A binder at this site had to cover a mostly helical patch where greasy and aromatic side chains lie among lysines, amides and an arginine. Burying the greasy surface is favorable, but polar groups buried along with it need partners to replace the water they lose. The target was a DciA family protein (Dna[CI] antecedent, partial sequence) from Candidatus Erwinia haradaeae, and the binder was a nanobody.

Target: MRDHQPQLAQSFLEKAQKKSILQYIYQRITILNEVRLLSYKVIPESLHPWYNIANIHQNTLILNAANANYLMCLHYEKSNLLKTLQEKLLPSLKFIHIRIDPTITTQAAKITQDHHDRFYIDSE

Starting nanobody: QVQLQESGGGLVQAGGSLRLSCAASGNTSSIDLMGWYRQAPGKEREFVAGIYGDDTVYADSVKGRFTISRDNAKNTVYLQMNSLKPEDTAVYYCAAITIKYHLVYWGQGTQVTVSS

This is the structural model for those sequences.
Amino acid sequence: MRDHQPQLAQSFLEKAQKKSILQYIYQRITILNEVRLLSYKVIPESLHPWYNIANIHQNTLILNAANANYLMCLHYEKSNLLKTLQEKLLPSLKFIHIRIDPTITTQAAKITQDHHDRFYIDSE
Amino acid sequence: QVQLQESGGGLVQAGGSLRLSCAASGNTSSIDLMGWYRQAPGKEREFVAGIYGDDTVYADSVKGRFTISRDNAKNTVYLQMNSLKPEDTAVYYCAAITIKYHLVYWGQGTQVTVSS
């Protein structure tokens, strides 16, 4: 319920808070994007559409997996991913937690069609 | 897919001005935020200015000197940089952001060099 609406919802009472939230997003989104990019170098390509980076909180990286099968697949990648992230990007990172987000199946289809980034270079 | 084309960088004397432009093309309906980042040699890339609807946000180091604006009809954002200082020397990157997926599309960057 808390996360069903964007933090950017319009409210006269929250105008100053909205600017603080926007600045936080701009500063944080780049590190989360870098985590996603680096994870693609560790995690097999067959899994890439079926997970995303949810957040980093209290030295824990949180991954969303599309279902229990993909969660189990990602579980086997945790120690290599953690080691790589610690060495190259986040030396204070301690844990990786994987949870299920069933909306990823919808997200993966949309991303394949609409939101390619540099990692989908095969379209070149 | 989203493509970003920056322009407007160059060499300028301290105290001078430059205006950067960033035109977005491709599937631009998916973009939630646009903004500018910069990276000086040997430093991490840092946030400069962002725009969402009519709301603007700025890094403290540029408040009062830089102004971000946009032309929705052209899917273009601008960064007006006034009172430039040598510490503003960096490669400036346009960014387009899809918040839900943590996707950041980057331009190729434009060099801004401020000489004293």
């Amino acid at each position: 319920m808390r996360d069903h609406q964007p933090q950017l919802a319009q409210s006269f009472l929250e105008k100053a808070q909205k600017k603080s939230i926007l600045q936080y997003i701009y500063q944080r989104i780049t590190i989360l994007n870098e985590v996603r990019l680096l994870s693609y170098k560790v995690i097999p390509e067959s899994l890439h559409p079926w997970y995303n980076i949810a957040n980093i909180h209290q030295n824990t990286l949180i991954l969303n997996a599309a279902n229990a099968n993909y969660l189990m697949c990602l579980h086997y990648e945790k120690s290599n991913l953690l080691k790589t992230l610690q060495e190259k990007l986040l030396p204070s990172l301690k844990f990786i937690h994987i949870r299920i987000d069933p909306t990823i199946t919808t997200q993966a289809a949309k991303i394949t069609q609409d939101h390619h980034d540099r990692f989908y270079i095969d379209s070149e | 897919q989203v493509q970003l084309q920056e322009s407007g960088g160059g060499l300028v004397q301290a105290g001078g001005s430059l205006r950067l432009s960033c035109a977005a093309s491709g599937n631009t309906s998916s973009i939630d935020l646009m903004g500018w980042y910069r990276q000086a040699p040997g430093k991490e890339r840092e946030f400069v200015a962002g725009i969402y609807g009519d709301d603007t946000v700025y890094a403290d180091s540029v408040k009062g000197r830089f102004t971000i604006s946009r032309d929705n009809a052209k899917n273009t954002v601008y960064l007006q940089m006034n009172s430039l200082k040598p510490e503003d020397t960096a490669v400036y990157y346009c960014a387009a952001i899809t918040i839900k997926y943590h996707l950041v599309y980057w331009g190729q960057g434009t060099q801004v060099t401020v000489s004293s």

Every structure and reported effect on binding here came from computation, not experiment. Numbering runs sequentially along each chain, rather than by an antibody scheme.

At the start, the nanobody surrounded target Tyr26 with Leu33, Tyr37, Phe47, Val57 and Ile97, and hydrogen-bonded to it through the backbone of Met34 and Ile51. Its CDR2 loop lay by target Leu22, and CDR3 by target Ile29. Each trial made swaps in the best nanobody so far, called the reference.

## Trial 1: positions 59 and 101

Tyrosine went in place of Ala59, which grazed target Gln23, and asparagine in place of Tyr101, which rested on target Ile111. The variant came out far behind in the prediction, with no reliable pose. Crowding at 59 or lost hydrophobic surface at 101 could have been responsible.

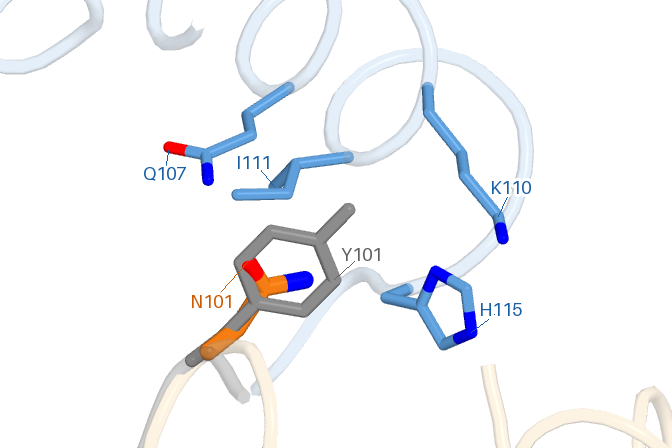
Asparagine in place of Tyr101, overlaid on the earlier pose near target Gln107 and Ile111, with the old side chain gray, the new orange and target residues blue. These views use one predicted model apiece and draw its polar contacts as dashes; some don't hold up in repeat predictions, and the text doesn't count them.

## Trial 2: positions 52 and 55

Arginine went in place of Tyr52, which touched target Lys18 and Leu22, and leucine in place of Asp55, which formed a salt bridge with Lys18. The pair scored level with the reference and was not kept. In a shifted pose, Arg52 met Leu22, while Leu55 lay against target Lys15, Lys18, Lys19 and Leu22. Nonpolar contact may have offset the lost salt bridge.

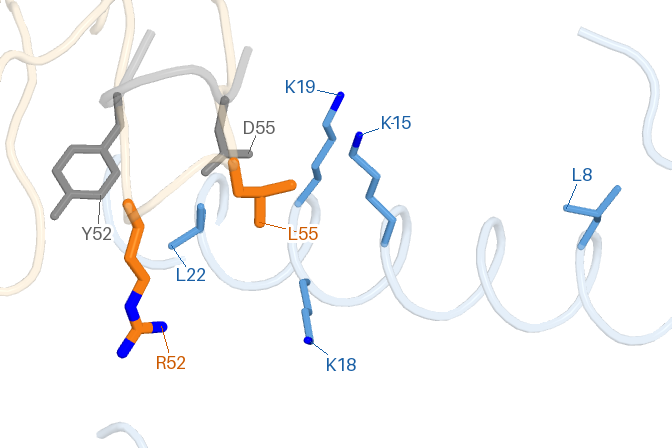
Arginine in place of Tyr52 and leucine in place of Asp55, with target Lys15, Lys18, Lys19 and Leu22.

## Trial 3: positions 30, 55 and 56

This trial put aspartate in place of Ser30, which had no steady contact, leucine in place of Asp55, the partner of target Lys18, and isoleucine in place of Thr56, which brushed target Lys19. It scored far below the reference and could not be placed confidently. Since Leu55 had been tolerated alongside Arg52, suspicion fell on the other swaps or the combination.

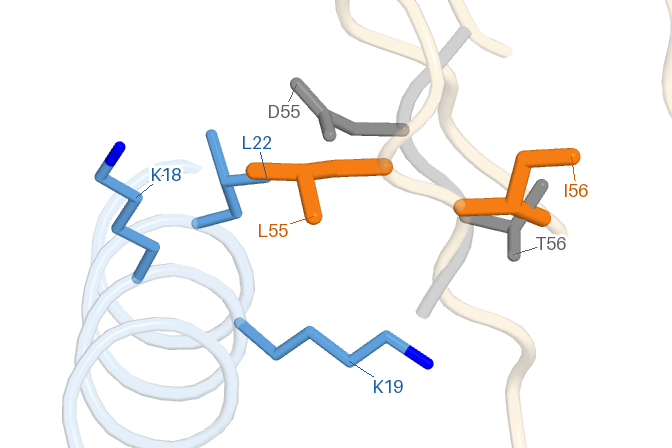
Leucine in place of Asp55 and isoleucine in place of Thr56, with target Lys18, Lys19 and Leu22.

## Trial 4: positions 27, 35 and 101

Leucine went in place of Asn27, which lacked a steady contact, alanine in place of Gly35, just touching target Tyr26, and threonine in place of Tyr101, on target Ile111. The prediction left this variant far behind, its pose uncertain. Even a methyl group at 35 might crowd Tyr26, though that swap was not isolated.

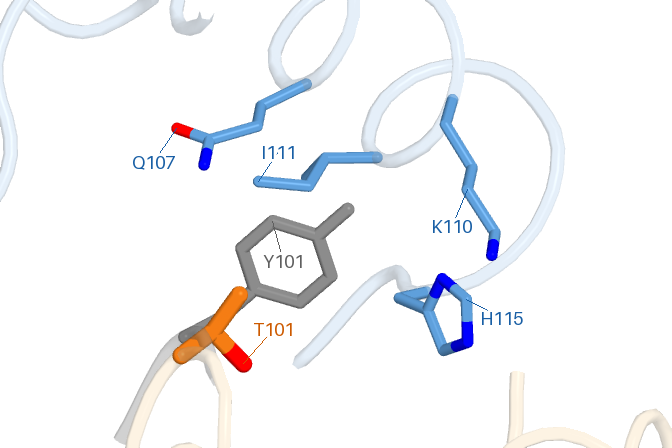
Threonine in place of Tyr101, overlaid on the earlier pose near target Gln107 and Ile111.

## Trial 5: positions 97 and 102

Methionine went in place of Ile97, which lay against target Tyr26 and Ile29, and phenylalanine in place of His102, which hydrogen-bonded to the backbone of target Ile53. The variant came out ahead in the prediction and became the reference.

Met97 kept both neighbors, and Phe102 settled against target Ile29, Leu32, Ile53 and Ala54. The pose shifted: binder Tyr37 left Tyr26 to hydrogen-bond with target Thr30, the backbone of Val104 bonded to target Asn33, and Leu103 reached target Arg36. A flexible methionine and a flat ring plausibly fitted this greasy surface more closely.

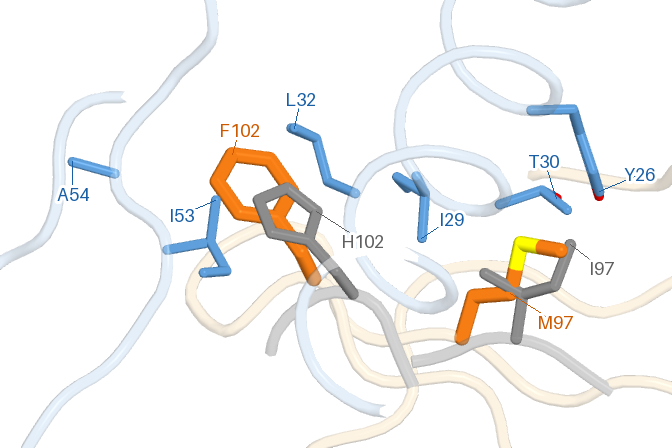
Methionine in place of Ile97 and phenylalanine in place of His102, with target Tyr26, Ile29, Leu32, Ile53 and Ala54.

## Trial 6: positions 35 and 103

Lysine went in place of Gly35, beside target Tyr26, and valine in place of Leu103, which touched target Arg36 and His115. The result scored far below the reference, without a dependable pose. A long, charged side chain probably had little room beside Tyr26, though valine's shorter reach could also have mattered.

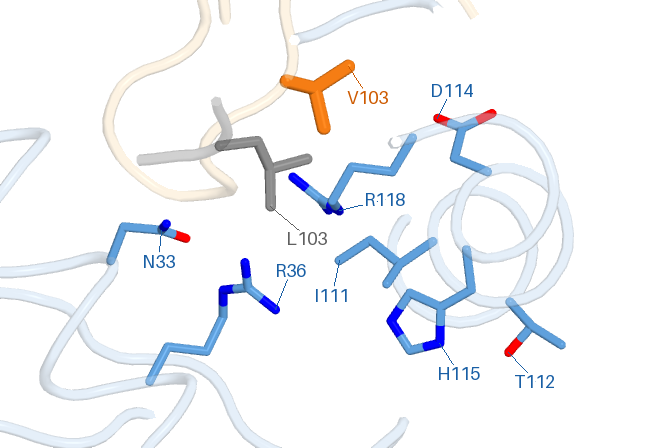
Valine in place of Leu103, with target Asn33, Arg36 and His115.

## Trial 7: positions 57, 102 and 103

Alanine went in place of Val57, which contacted target Lys19, Leu22, Gln23 and Tyr26. Histidine went in place of both Phe102, on the patch around target Leu32, and Leu103, against target Arg36 and His115. Together they scored above the reference and were carried forward.

Ala57 kept Leu22 and Gln23, and His103 kept Arg36. His102 touched target Ile29, Leu32 and Ala54 while restoring the hydrogen bond to the Ile53 backbone, and binder Tyr37 regained its bond to the Tyr26 backbone. Histidine may have suited 102 by offering both a ring and polar nitrogens, but the swaps shared the credit.

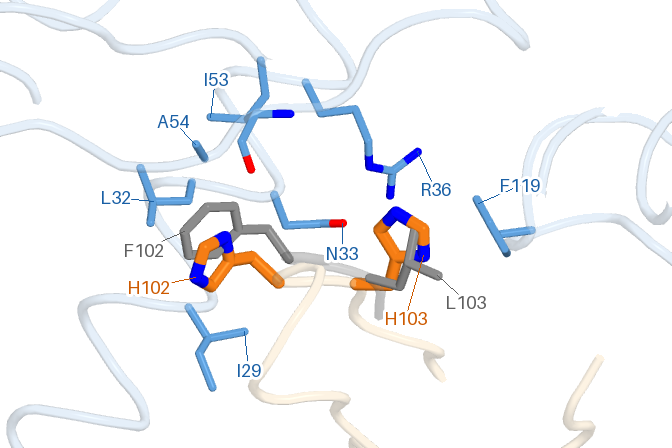
Histidine in place of Phe102 and Leu103, with target Ile29, Leu32, Arg36, Ile53 and Ala54.

## Trial 8: positions 52 and 99

Leucine went in place of Tyr52, on target Leu22, and valine in place of Ile99, which skimmed target Ile29. In the prediction this pair fell far behind. Leu52 still met Leu22, but Val99 had no steady contact, and in the shifted pose binder His102 lost its hold on target Ile53 and Ala54. The smaller side chains may have unseated CDR3 indirectly.

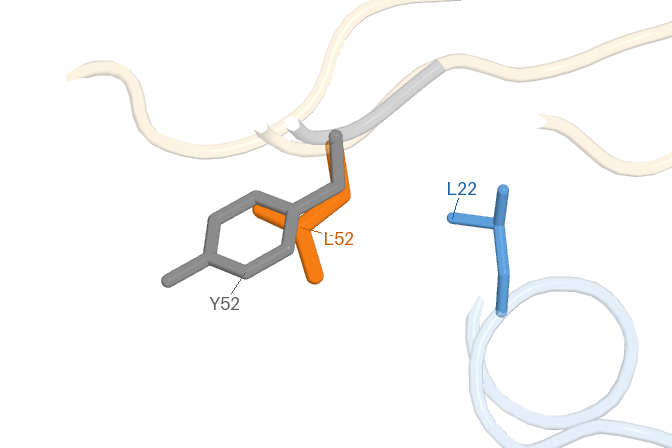
Leucine in place of Tyr52 beside target Leu22, with the old binder laid onto the new pose.

## Trial 9: positions 51 and 101

Tyrosine went in place of Ile51, whose backbone bonded to target Tyr26, and valine in place of Tyr101, by then only brushing target Asn52. The variant scored below the reference. The backbone bond survived, Val101 made only glancing contacts, and binder Ala57 lost target Gln23. Valine may have been too short, or tyrosine may have disturbed CDR2.

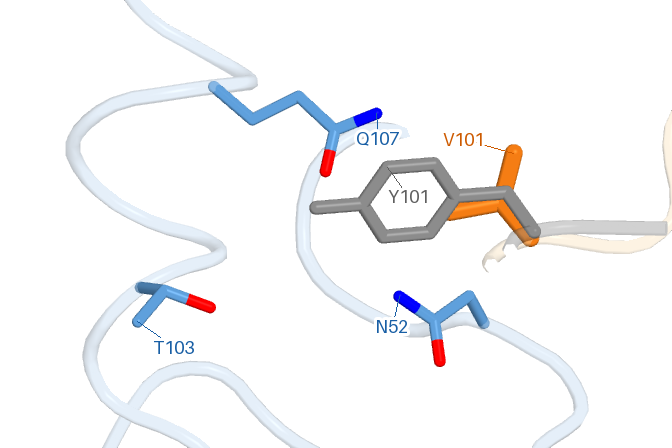
Valine in place of Tyr101, with target Asn52, Thr103 and Gln107.

## Trial 10: positions 59 and 101

Glycine went in place of Ala59, which had no steady contact, and leucine in place of Tyr101, at the edge of target Asn52. This design came out ahead in the prediction and took over as the reference. Leu101 now sat firmly against Asn52, and Gly59 grazed target Gln23. Binder His102 stopped resting on target Ala54 but hydrogen-bonded to its backbone. Leucine's shape may have fitted better, although glycine could also have helped.

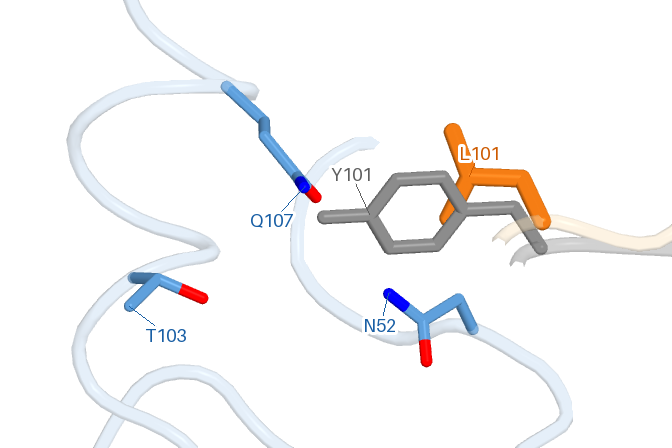
Leucine in place of Tyr101, with target Asn52, Thr103 and Gln107.

## Trial 11: positions 101 and 102

Tryptophan went in place of Leu101, on target Asn52, and leucine in place of His102, which touched target Leu32 and bonded to the Ala54 backbone. The pair scored far below the reference. Trp101 lay against target Ile111 instead, and Leu102 kept Leu32 but could not hydrogen-bond. Both changes probably loosened the loop's hold on the target's strand.

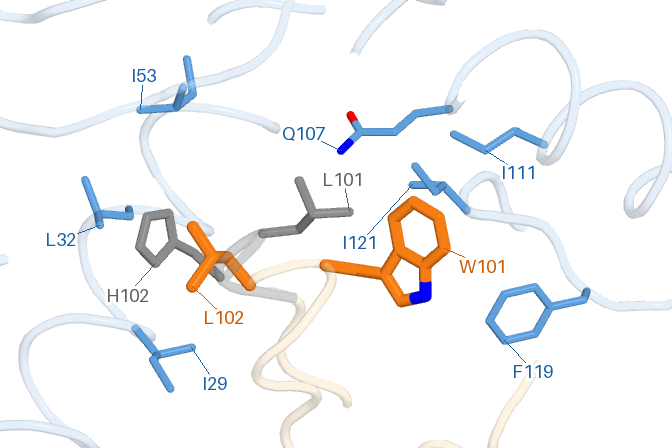
Tryptophan in place of Leu101 and leucine in place of His102, with target Leu32, Ile53 and Ile111.

## Trial 12: positions 33, 35 and 99

This trial put lysine in place of Leu33 and serine in place of Gly35, both beside target Tyr26, and leucine in place of Ile99, which grazed target Ile29. It finished far behind in the prediction, with no trustworthy pose. Charge or extra bulk next to Tyr26 was a plausible cause.

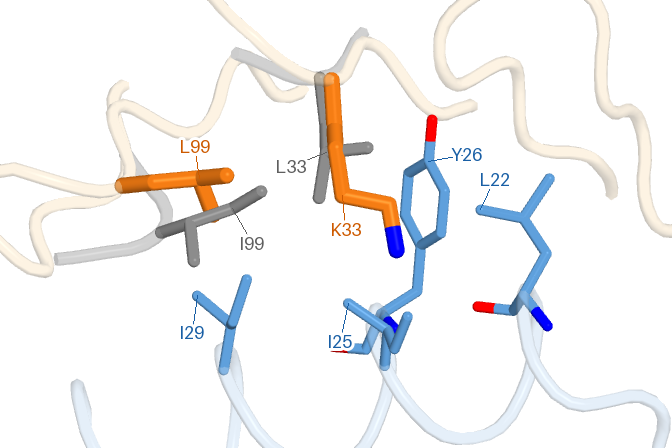
Lysine in place of Leu33 and leucine in place of Ile99, overlaid on the earlier pose near target Tyr26 and Ile29.

## Trial 13: positions 52 and 102

Phenylalanine went in place of Tyr52, on target Leu22, and arginine in place of His102, the partner of target Leu32 and Ala54. The variant scored far below the reference. Both new residues kept those contacts, including the hydrogen bond, though binder Leu101 lost target Asn52. The contacts did little to explain so large a drop.

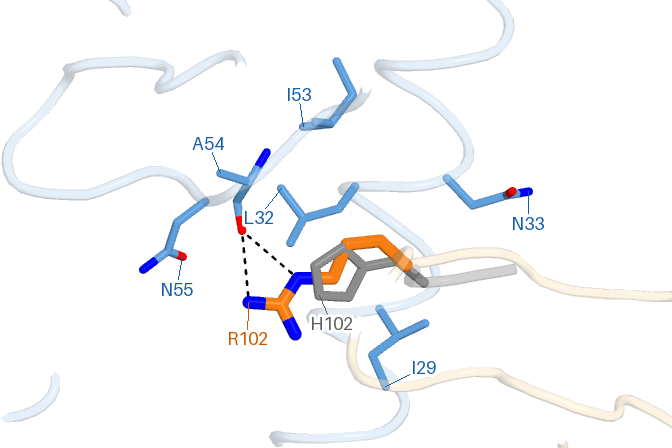
Arginine in place of His102, with target Leu32, Ile53 and Ala54.

## Trial 14: positions 56 and 103

Phenylalanine went in place of Thr56, which brushed target Leu22, and tyrosine in place of His103, which lay against target Arg36 and hydrogen-bonded to it. The prediction was essentially a tie, so the reference stayed. Phe56 remained peripheral, and Tyr103 kept the contact without the bond, suggesting that a ring against arginine could suffice.

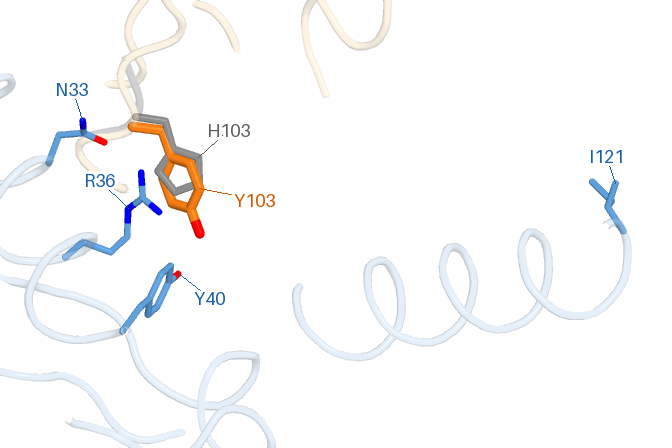
Tyrosine in place of His103, with target Asn33, Arg36 and Tyr40.

## Trial 15: positions 51, 97 and 102

Phenylalanine went in place of Ile51, backbone-bonded to target Tyr26, valine in place of Met97, on target Tyr26 and Ile29, and methionine in place of His102, by target Leu32 and Ala54. The prediction put the variant far behind and could not settle its position. Shortening 97 and removing the hydrogen-bonding ring at 102 may both have contributed.

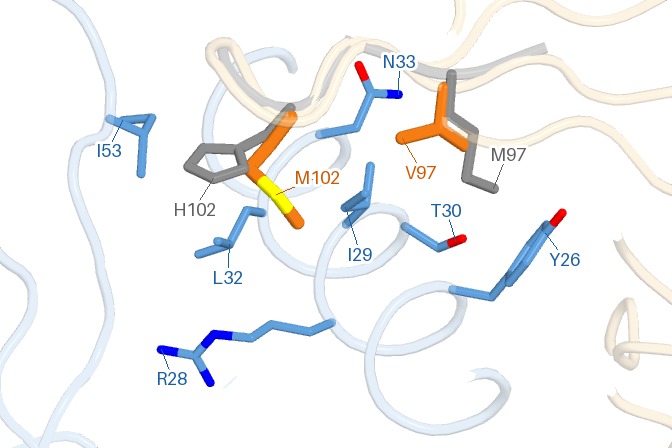
Valine in place of Met97 and methionine in place of His102, overlaid on the earlier pose near target Tyr26, Ile29 and Leu32.

## Trial 16: positions 33 and 105

Proline went in place of Leu33, on target Tyr26, and phenylalanine in place of Tyr105, which had no steady contact. This scored far below the reference, leaving the pose unresolved. Proline may have distorted the backbone where neighboring Met34 bonded to Tyr26.

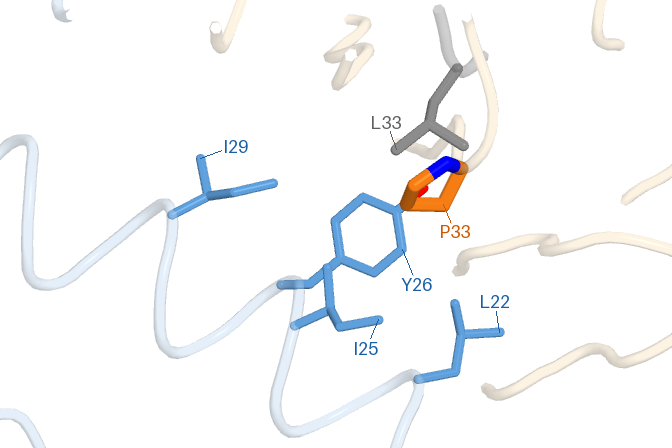
Proline in place of Leu33, with target Leu22, Ile25, Tyr26 and Ile29.

## Trial 17: positions 55 and 58

Glutamine went in place of Asp55, now only grazing target Leu22, and phenylalanine in place of Tyr58, which brushed target Gln23. The variant scored about even with the reference and was set aside. The pose shifted and binder Tyr37 lost its bond to target Tyr26, but both new residues stayed at the fringe, which probably explained the tolerance.

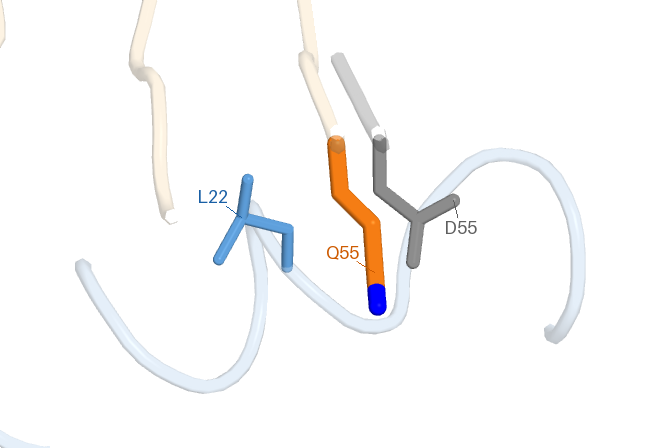
Glutamine in place of Asp55, with target Leu22.

## Trial 18: positions 35 and 56

Aspartate went in place of Gly35, next to target Tyr26, and tyrosine in place of Thr56, which skimmed target Leu22. The pair came out far behind in the prediction, with no credible pose. Position 56 had accepted a ring in trial 14, so a buried charge at 35 was the likelier cause.

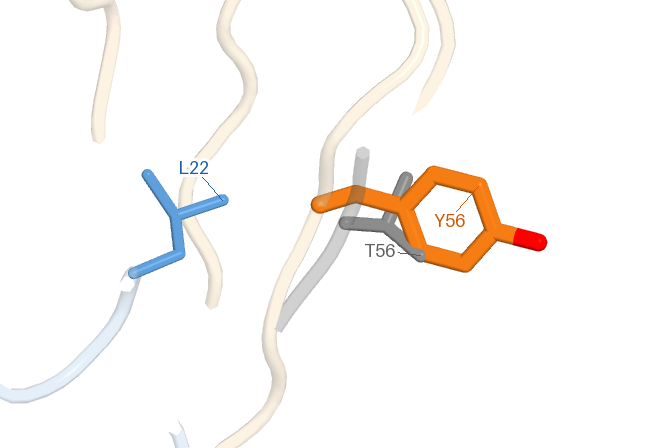
Tyrosine in place of Thr56, overlaid on the earlier pose near target Leu22.

## Trial 19: positions 33, 50 and 105

Isoleucine went in place of Leu33, on target Tyr26, phenylalanine in place of Gly50, which lightly touched target Leu22 and Tyr26, and histidine in place of Tyr105, which lacked a steady contact. The variant scored far below the reference and had no reliable placement. A ring at 50 may have filled space that the target helix needed.

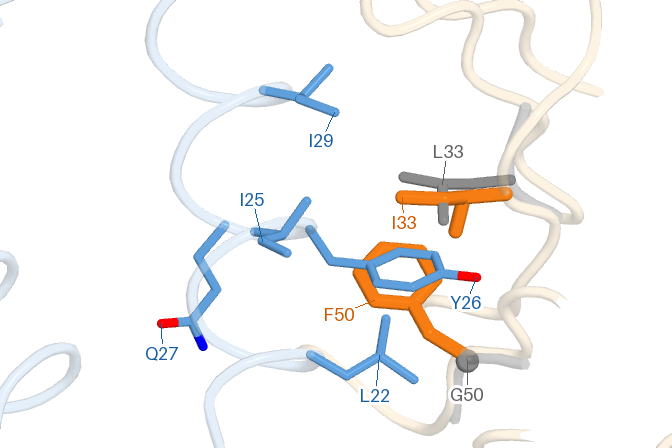
Isoleucine in place of Leu33 and phenylalanine in place of Gly50, overlaid on the earlier pose near target Leu22 and Tyr26.

## What the predictions favor

The best design was that of trial 10, which scored far above the start and had a confidently predicted interface. Its changes were Ala57, Gly59, Met97, Leu101 and His103, with His102 restored.

Final nanobody: QVQLQESGGGLVQAGGSLRLSCAASGNTSSIDLMGWYRQAPGKEREFVAGIYGDDTAYGDSVKGRFTISRDNAKNTVYLQMNSLKPEDTAVYYCAAMTIKLHHVYWGQGTQVTVSS

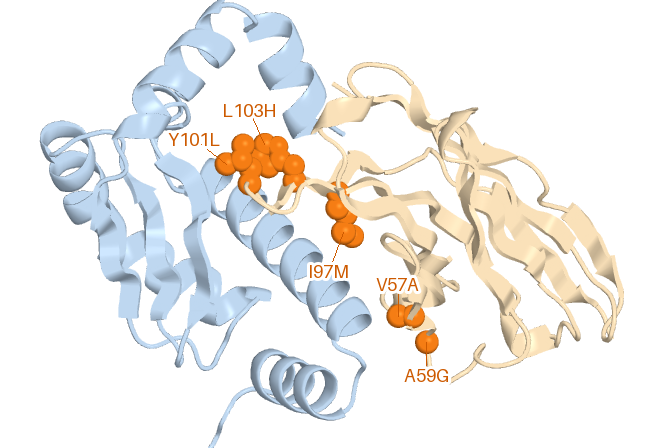
The final complex, with the target pale blue, the binder pale orange and side chains that differ from the start as orange spheres.

The predictions favored a snug enclosure for target Tyr26: binder Leu33, Phe47 and Met97 against it, hydrogen bonds from Tyr37 and the backbone at 34 and 51, and glycine at 35 and 50. Around target Leu22 and Gln23, they favored Tyr52 with small residues at 57 and 59, while binder Asp60 formed a salt bridge with target Lys19.

In CDR3, they favored a medium-sized hydrophobe at 101 against target Asn52, histidine at 102 to cover target Leu32 and bond to the strand backbone, a ring at 103 against target Arg36, and Val104 against target Ile29 and Asn33. Binder positions 55, 56 and 58 appeared more forgiving.

Because swaps always came in groups, these preferences remain inferences. The changes to avoid were those found only in variants predicted to do worse: any side chain tried at 35 or 50, replacements for Leu33, aromatic rings at 51, short side chains or tryptophan at 101, and side chains without a ring at 102.